# Mutating a nanobody against a DUF1934 protein

The surface covered by this nanobody consisted mostly of β-strands, rich in aromatic and aliphatic side chains, together with loops carrying several acidic residues. It belonged to a DUF1934 domain-containing protein from Lactococcus termiticola. Every structure and binding outcome described here was computed, and none was measured.

Target: MLDSKEEELIHNEFDGTFKKLSQGSALNYVNEEGEKVLLKFDESGLSMSRYTAEGALVMRFNRDLETQMKFPGLGPLELLTDQYHLDEARGLLSVHYRLAQKGQAFSSYQLNIHWGEQNV

Starting nanobody: QVQLQESGGGLVQAGGSLRLSCAASGTISSFDITGWYRQAPGKEREFVATILSNGNTNYADSVKGRFTISRDNAKNTVYLQMNSLKPEDTAVYYCAVINFGITRGTLTDAYWGQGTQVTVSS

The two are predicted to dock like this:
Amino acid sequence: MLDSKEEELIHNEFDGTFKKLSQGSALNYVNEEGEKVLLKFDESGLSMSRYTAEGALVMRFNRDLETQMKFPGLGPLELLTDQYHLDEARGLLSVHYRLAQKGQAFSSYQLNIHWGEQNV
Amino acid sequence: QVQLQESGGGLVQAGGSLRLSCAASGTISSFDITGWYRQAPGKEREFVATILSNGNTNYADSVKGRFTISRDNAKNTVYLQMNSLKPEDTAVYYCAVINFGITRGTLTDAYWGQGTQVTVSS
């Protein structure tokens, strides 16, 4: 559930693959634009990579640390992870984050990811 | 589902002014970043000015004090007022809107206009 200060709630469903890694887990899928997306996550954080024609765009979320991302023409943006909840048994990952510039937040998001096999 | 159309470009003498407009078919105020970028022949696209969803503005050093970005949410339009134009400001100017949340199954979603030519003669 998002309020007016968060982006609208957006739900997407994709066919993808899940792999358990030696450290954490990975999910990959192809988005509506035909781009590959790779999610890597463990109990401490999530890395989300989008592979565009211009290169990889990466956002990193960490429950304990502020992370940064770059956008062309701007200085580094701060990515503040307010909540990070992983339930691997149920295939659920929930991330609440904000974007900030020089310590001033300008947006807020709730990301919810659910994965699992399709029922037969 | 956002379409952007730039206007206001043209030929102007050095020292002159132009005002660029970018009309959007969607709601501009819902984007994290709205801004202007430009590309001169043989150069990479470069940042000019942005306005963030909280109203903060950012400018490239080369345009500070000469260019002003603003937006009118009721008209769904972003503007670039360009004063004291120089020949090095000659470029195609692009309007962009950017979100960093998940949209269309992707992180970081950007919509670009087609561009408007600005030519500054000496």

Numbering runs sequentially along each chain, without an antibody numbering scheme. At the start, the binder's CDR1 and CDR2 lay around target F106, while CDR3 reached from target F71 across M48 to R50 and E33. Each mutant was compared with the parent, meaning the best design up to that point.

## T50→V, N54→F and L107→M

For predicted binding, combining T50→V, N54→F and L107→M was detrimental. In the parent, framework-adjacent T50 in CDR2 grazed target L74, N54 hydrogen-bonded to the backbone of target A105 and lay against F106, and CDR3's L107 rested on target M48 and M59. The mutant could not be placed reliably on the target, so its contacts offered no explanation. The parent was retained.

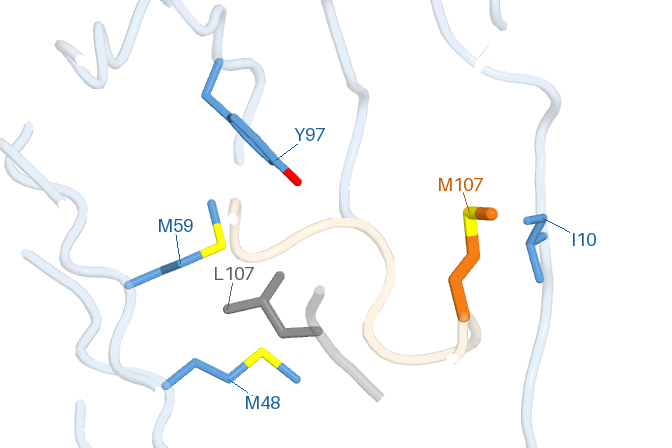
L107→M overlaid on the parent's pose near target I10, M48, M59 and Y97, with the old side chain gray, the new one orange and target residues blue. Only one of the repeated predictions is pictured each time, with dashes for its possible hydrogen bonds; the text follows the consensus of the predictions, so the two can differ.

## I102→W

I102→W improved predicted binding. At this CDR3 position, isoleucine had touched target M48 and L111. Tryptophan instead lay against I10, N12, F14 and Y29 and hydrogen-bonded to N12. Its broad ring, which carries a hydrogen-bond donor, probably suited this partly aromatic, partly polar patch. Elsewhere, binder L107 reached target F61 and binder D109 formed a salt bridge with target R50, although binder T103 left target I10. This mutant became the parent.

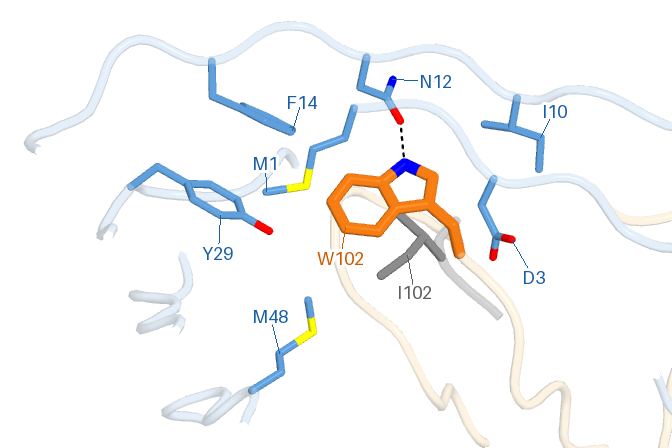
I102→W with target I10, N12, F14, Y29 and M48.

## S29→F

The sequence containing S29→F was predicted to bind about as tightly as the parent. Serine and phenylalanine alike only brushed target E8 from CDR1, suggesting that the ring found little to cover. A new backbone hydrogen bond from binder S30 to target K5 brought no clear benefit, and the mutation was dropped.

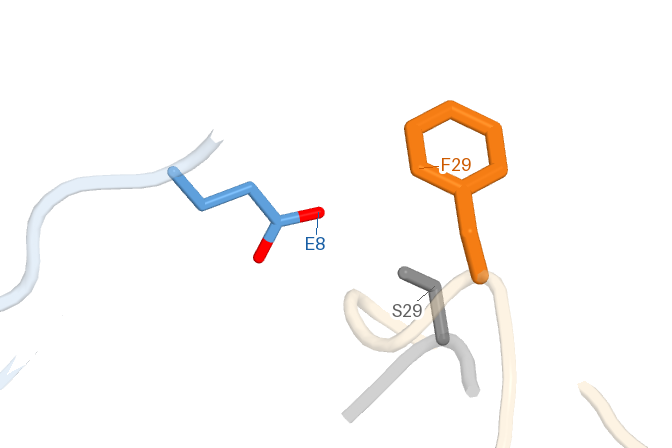
S29→F beside target E8.

## N99→R, R104→Y and T106→D

With N99→R, R104→Y and T106→D in CDR3, predicted affinity fell. R99 leaned on target Y109, which asparagine had barely reached. Y104 touched target E32 but gave up arginine's salt bridge to E33. D106 still contacted target R50 and hydrogen-bonded to N31, yet placed a negative charge near E33 and E35. Removing a positive charge and adding a negative one beside these glutamates plausibly hurt, though neither change was tested alone. The parent stayed.

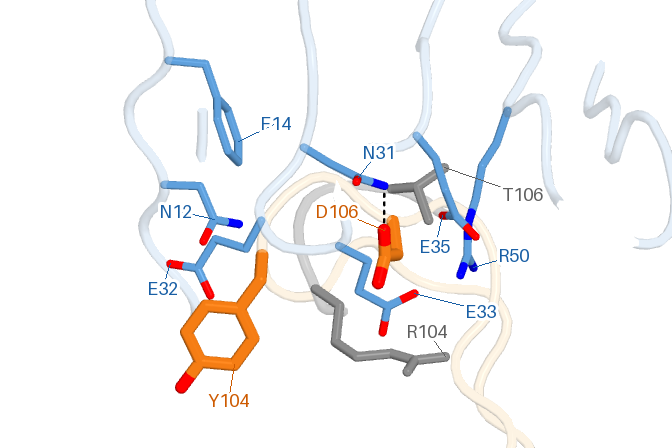
R104→Y and T106→D among target N31, E32, E33, E35 and R50.

## S30→N, N58→W and R104→N

Together, S30→N, N58→W and R104→N were unfavorable for modelled binding. CDR1 position 30 remained at the fringe of target K5. In CDR2, W58 preserved a hydrogen bond to target Q101 and packed against Q101 and K102 instead of L74. N104 lost the salt bridge to target E33, as Y104 had. That shared loss suggested a role for arginine without isolating it, and the set was discarded.

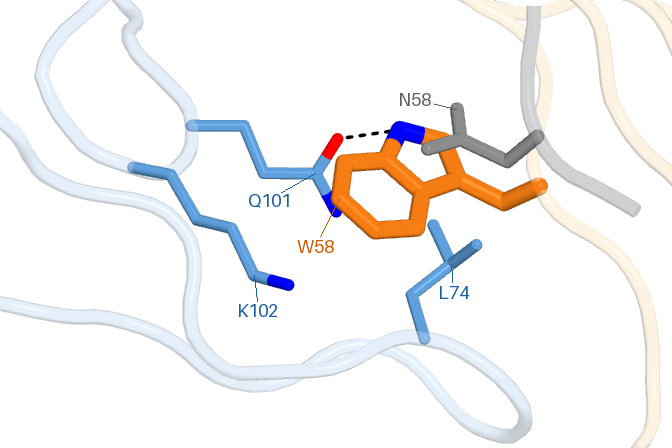
N58→W near target L74, Q101 and K102.

## D32→L

D32→L weakened predicted binding. The CDR1 aspartate had nestled against target F106 and Y109, hydrogen-bonding to the tyrosine. Leucine made no lasting contact, and binder N54 also lost its bond to target A105. Despite the aromatic neighbors, this spot apparently needed a polar partner for the tyrosine, so D32 was kept.

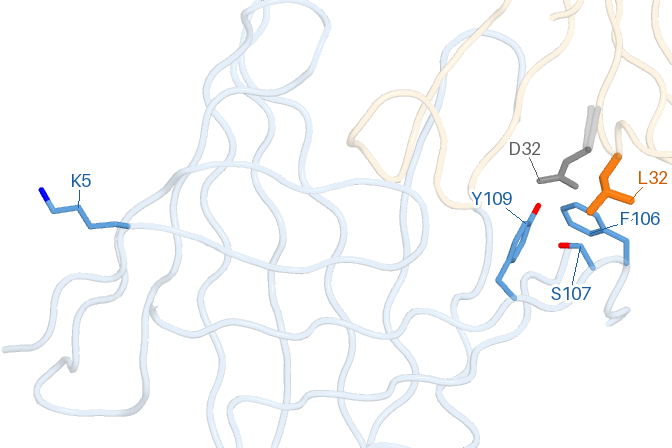
D32→L near target F106, S107 and Y109.

## N56→S, W102→I and T108→R

The sequence carrying N56→S, W102→I and T108→R bound more loosely in the prediction. The shorter S56 in CDR2 lost the hydrogen bond to target Q104. I102 returned to target M48 and L111, abandoning the tryptophan's patch. In CDR3, R108 gained a salt bridge to target E35 but lacked threonine's backbone bond to R50, and binder R104 lost its pairing with target E33. Reversing the earlier gain at 102 probably contributed. None of these mutations was carried forward.

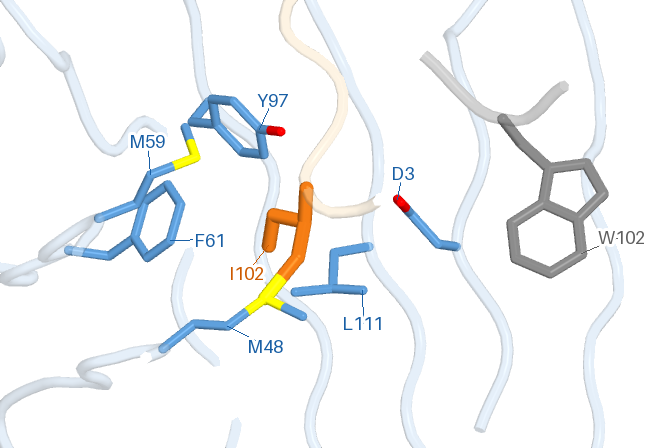
W102→I near target D3, M48, M59 and L111, with the parent overlaid on the new pose.

## L107→V

For the L107→V mutant, predicted affinity stayed roughly level. Valine still covered target M48 and M59 but fell short of F61, while binder W102 lost contact with target F14 and Y29. A smaller hydrophobic side chain seemed sufficient against the methionines. Leucine remained in the parent.

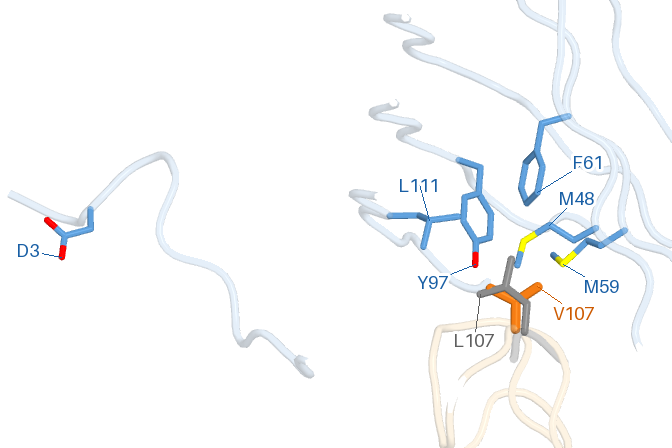
L107→V with target M48, M59 and F61.

## F100→H

In terms of computed binding, F100→H was strongly detrimental. The CDR3 phenylalanine had sat among target M69, L77, L99 and F106, with a backbone hydrogen bond to Y97. Histidine kept L99 and a bond to Y97, but traded the others for M59 and Y109. A smaller, more polar ring was probably a poor match for this greasy cluster, even with a hydrogen bond available. F100 was retained.

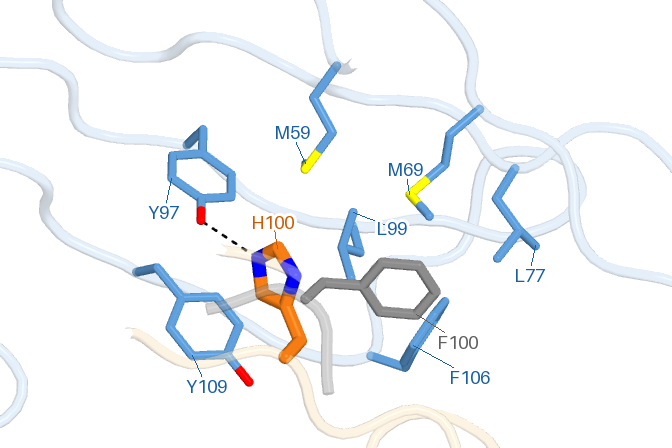
F100→H among target M59, M69, L77, Y97, L99, F106 and Y109.

## L52→R

L52→R greatly weakened predicted binding. Leucine in CDR2 had packed against target Q101 and F106. Arginine instead touched S107 and hydrogen-bonded to the backbone of S108, and the whole binder shifted. Binder D32 left target F106, and framework Y37 lost its bond to the backbone of target P72. The long, charged side chain likely could not occupy leucine's place, and it was rejected.

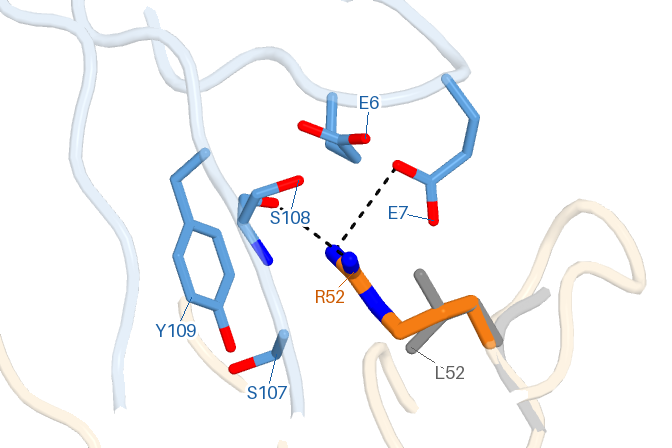
L52→R near target S107, S108 and Y109, with the parent overlaid on the new pose.

## L52→V, N99→S and G105→A

The sequence with L52→V, N99→S and G105→A was predicted to bind less tightly. V52 held target F106 but no longer reached Q101, and S99 merely skimmed target K5. In CDR3, A105 touched target L57 but lost glycine's backbone hydrogen bond to Y29. The pose shifted again. Either the shorter residue at 52 or the less flexible backbone at 105 could have contributed, and the parent was unchanged.

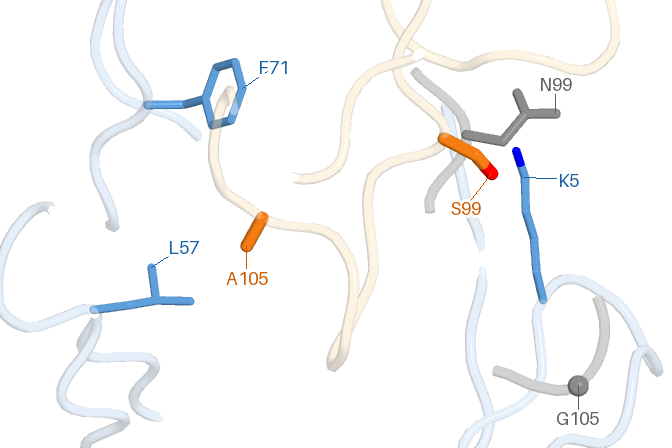
G105→A and N99→S with target K5, L57 and F71, the parent overlaid on the new pose.

## S29→H

With S29→H, expected affinity held about steady. Histidine made no persistent target contact, where serine had grazed E8. As with phenylalanine, the position seemed too peripheral to matter, and serine stayed.

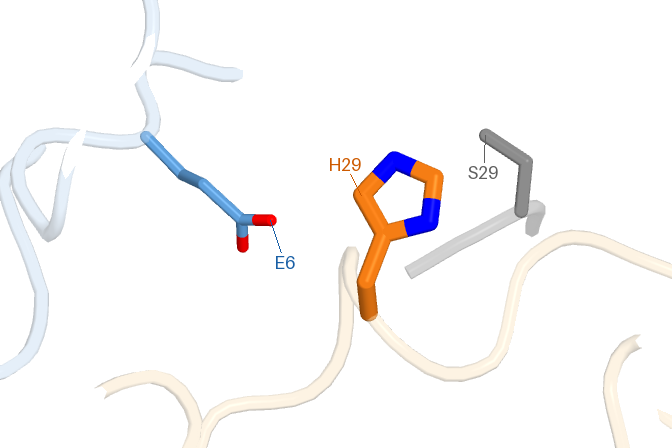
S29→H near target E6, with the parent overlaid on the new pose.

## N54→Y

For modelled binding, N54→Y was harmful. Tyrosine lay against target A105 and F106 but forfeited asparagine's hydrogen bond to the A105 backbone, and binder F100 lost touch with target F106. Added bulk apparently could not replace that bond, a reading consistent with the earlier mutant containing F54. Asparagine was kept.

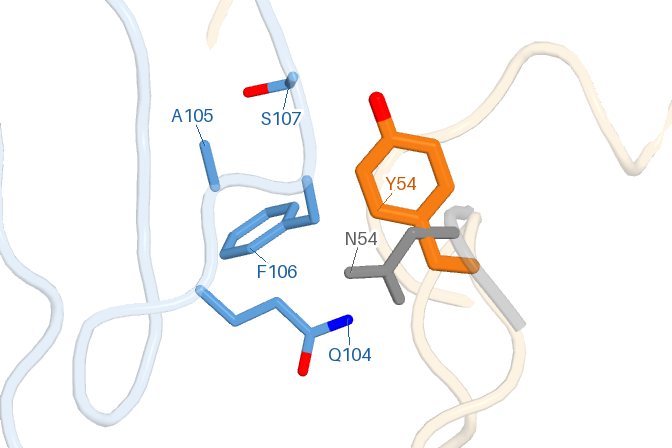
N54→Y beside target Q104, A105, F106 and S107.

## D109→Y

D109→Y strengthened predicted binding. This CDR3 residue exchanged its salt bridge with target R50 for packing and a hydrogen bond with target E33. Binder R104 added a salt bridge to target E32, and binder N99 hydrogen-bonded to the target's own Y109, although W102 slipped off target I10 and N12. A neutral donor probably suited the acidic loop better than another negative charge. This mutant became the parent.

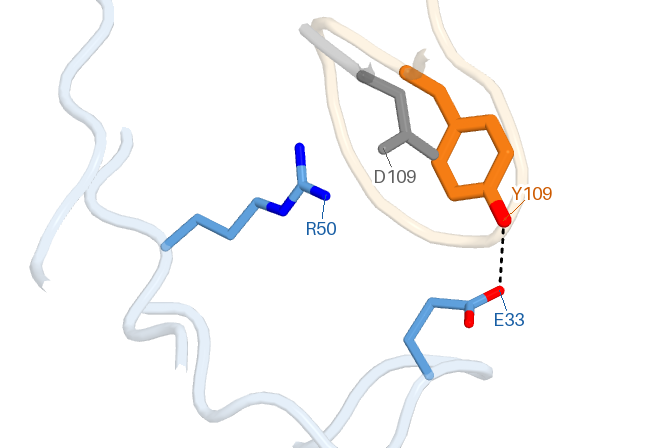
D109→Y with target E33 and R50.

## N99→T, G101→R and T108→P

The sequence containing N99→T, G101→R and T108→P was predicted to bind more tightly. T99 gave up the hydrogen bond to target Y109, but R101 stretched across target S4, I10 and Y109, where glycine had hardly made contact. P108 preserved the backbone bond to target R50, and binder T106 gained a hydrogen bond to the same arginine. Broader coverage by R101 or a CDR3 stiffened by proline might explain the gain, but neither was isolated. All three were kept.

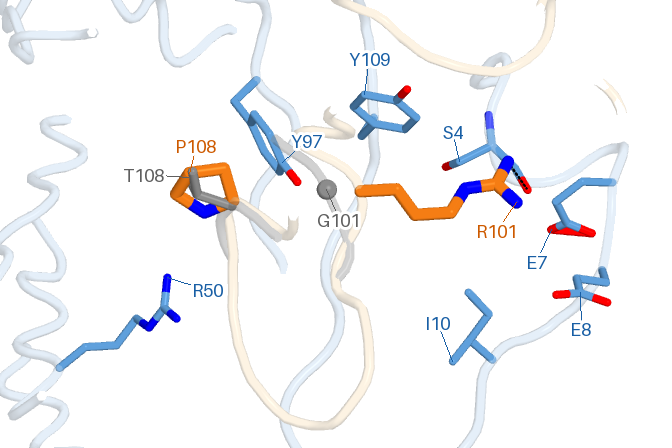
G101→R and T108→P with target S4, I10, R50 and Y109.

## The resulting design

The best design combined N99→T, G101→R, I102→W, T108→P and D109→Y, all in CDR3. Its predicted binding was far better than that of the starting nanobody, though the modelled interface carried only moderate confidence.

Final nanobody: QVQLQESGGGLVQAGGSLRLSCAASGTISSFDITGWYRQAPGKEREFVATILSNGNTNYADSVKGRFTISRDNAKNTVYLQMNSLKPEDTAVYYCAVITFRWTRGTLPYAYWGQGTQVTVSS

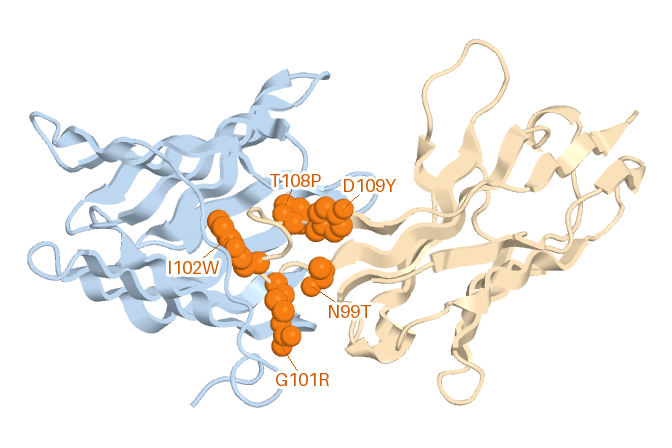
The final complex, with the target pale blue, the binder pale orange and the mutated side chains as orange spheres.

## What this target wants from a binder

The predictions favored a hydrophobic center: phenylalanine at binder position 100 against target M69, F71, L77 and L99, leucine at 52 against target F106, and leucine or valine at 107 over the methionines. Tryptophan was preferred at 102, although its partners varied and ended as target Y29, M48 and L111.

Around that center, the models favored small polar residues, with binder D32 bonding to target Y109 and binder N54 to the target backbone. Near target E32 and E33, they preferred tyrosine at binder 109 and, on less direct evidence, arginine at 104. Binder T99, R101 and P108 were supported only as a group, and position 29 tolerated both substitutions tried.

The predictions argued against a polar ring at 100, arginine at 52, greasy or aromatic replacements for the hydrogen-bonding residues at 32 and 54, and probably negative charge beside the target's acidic loop.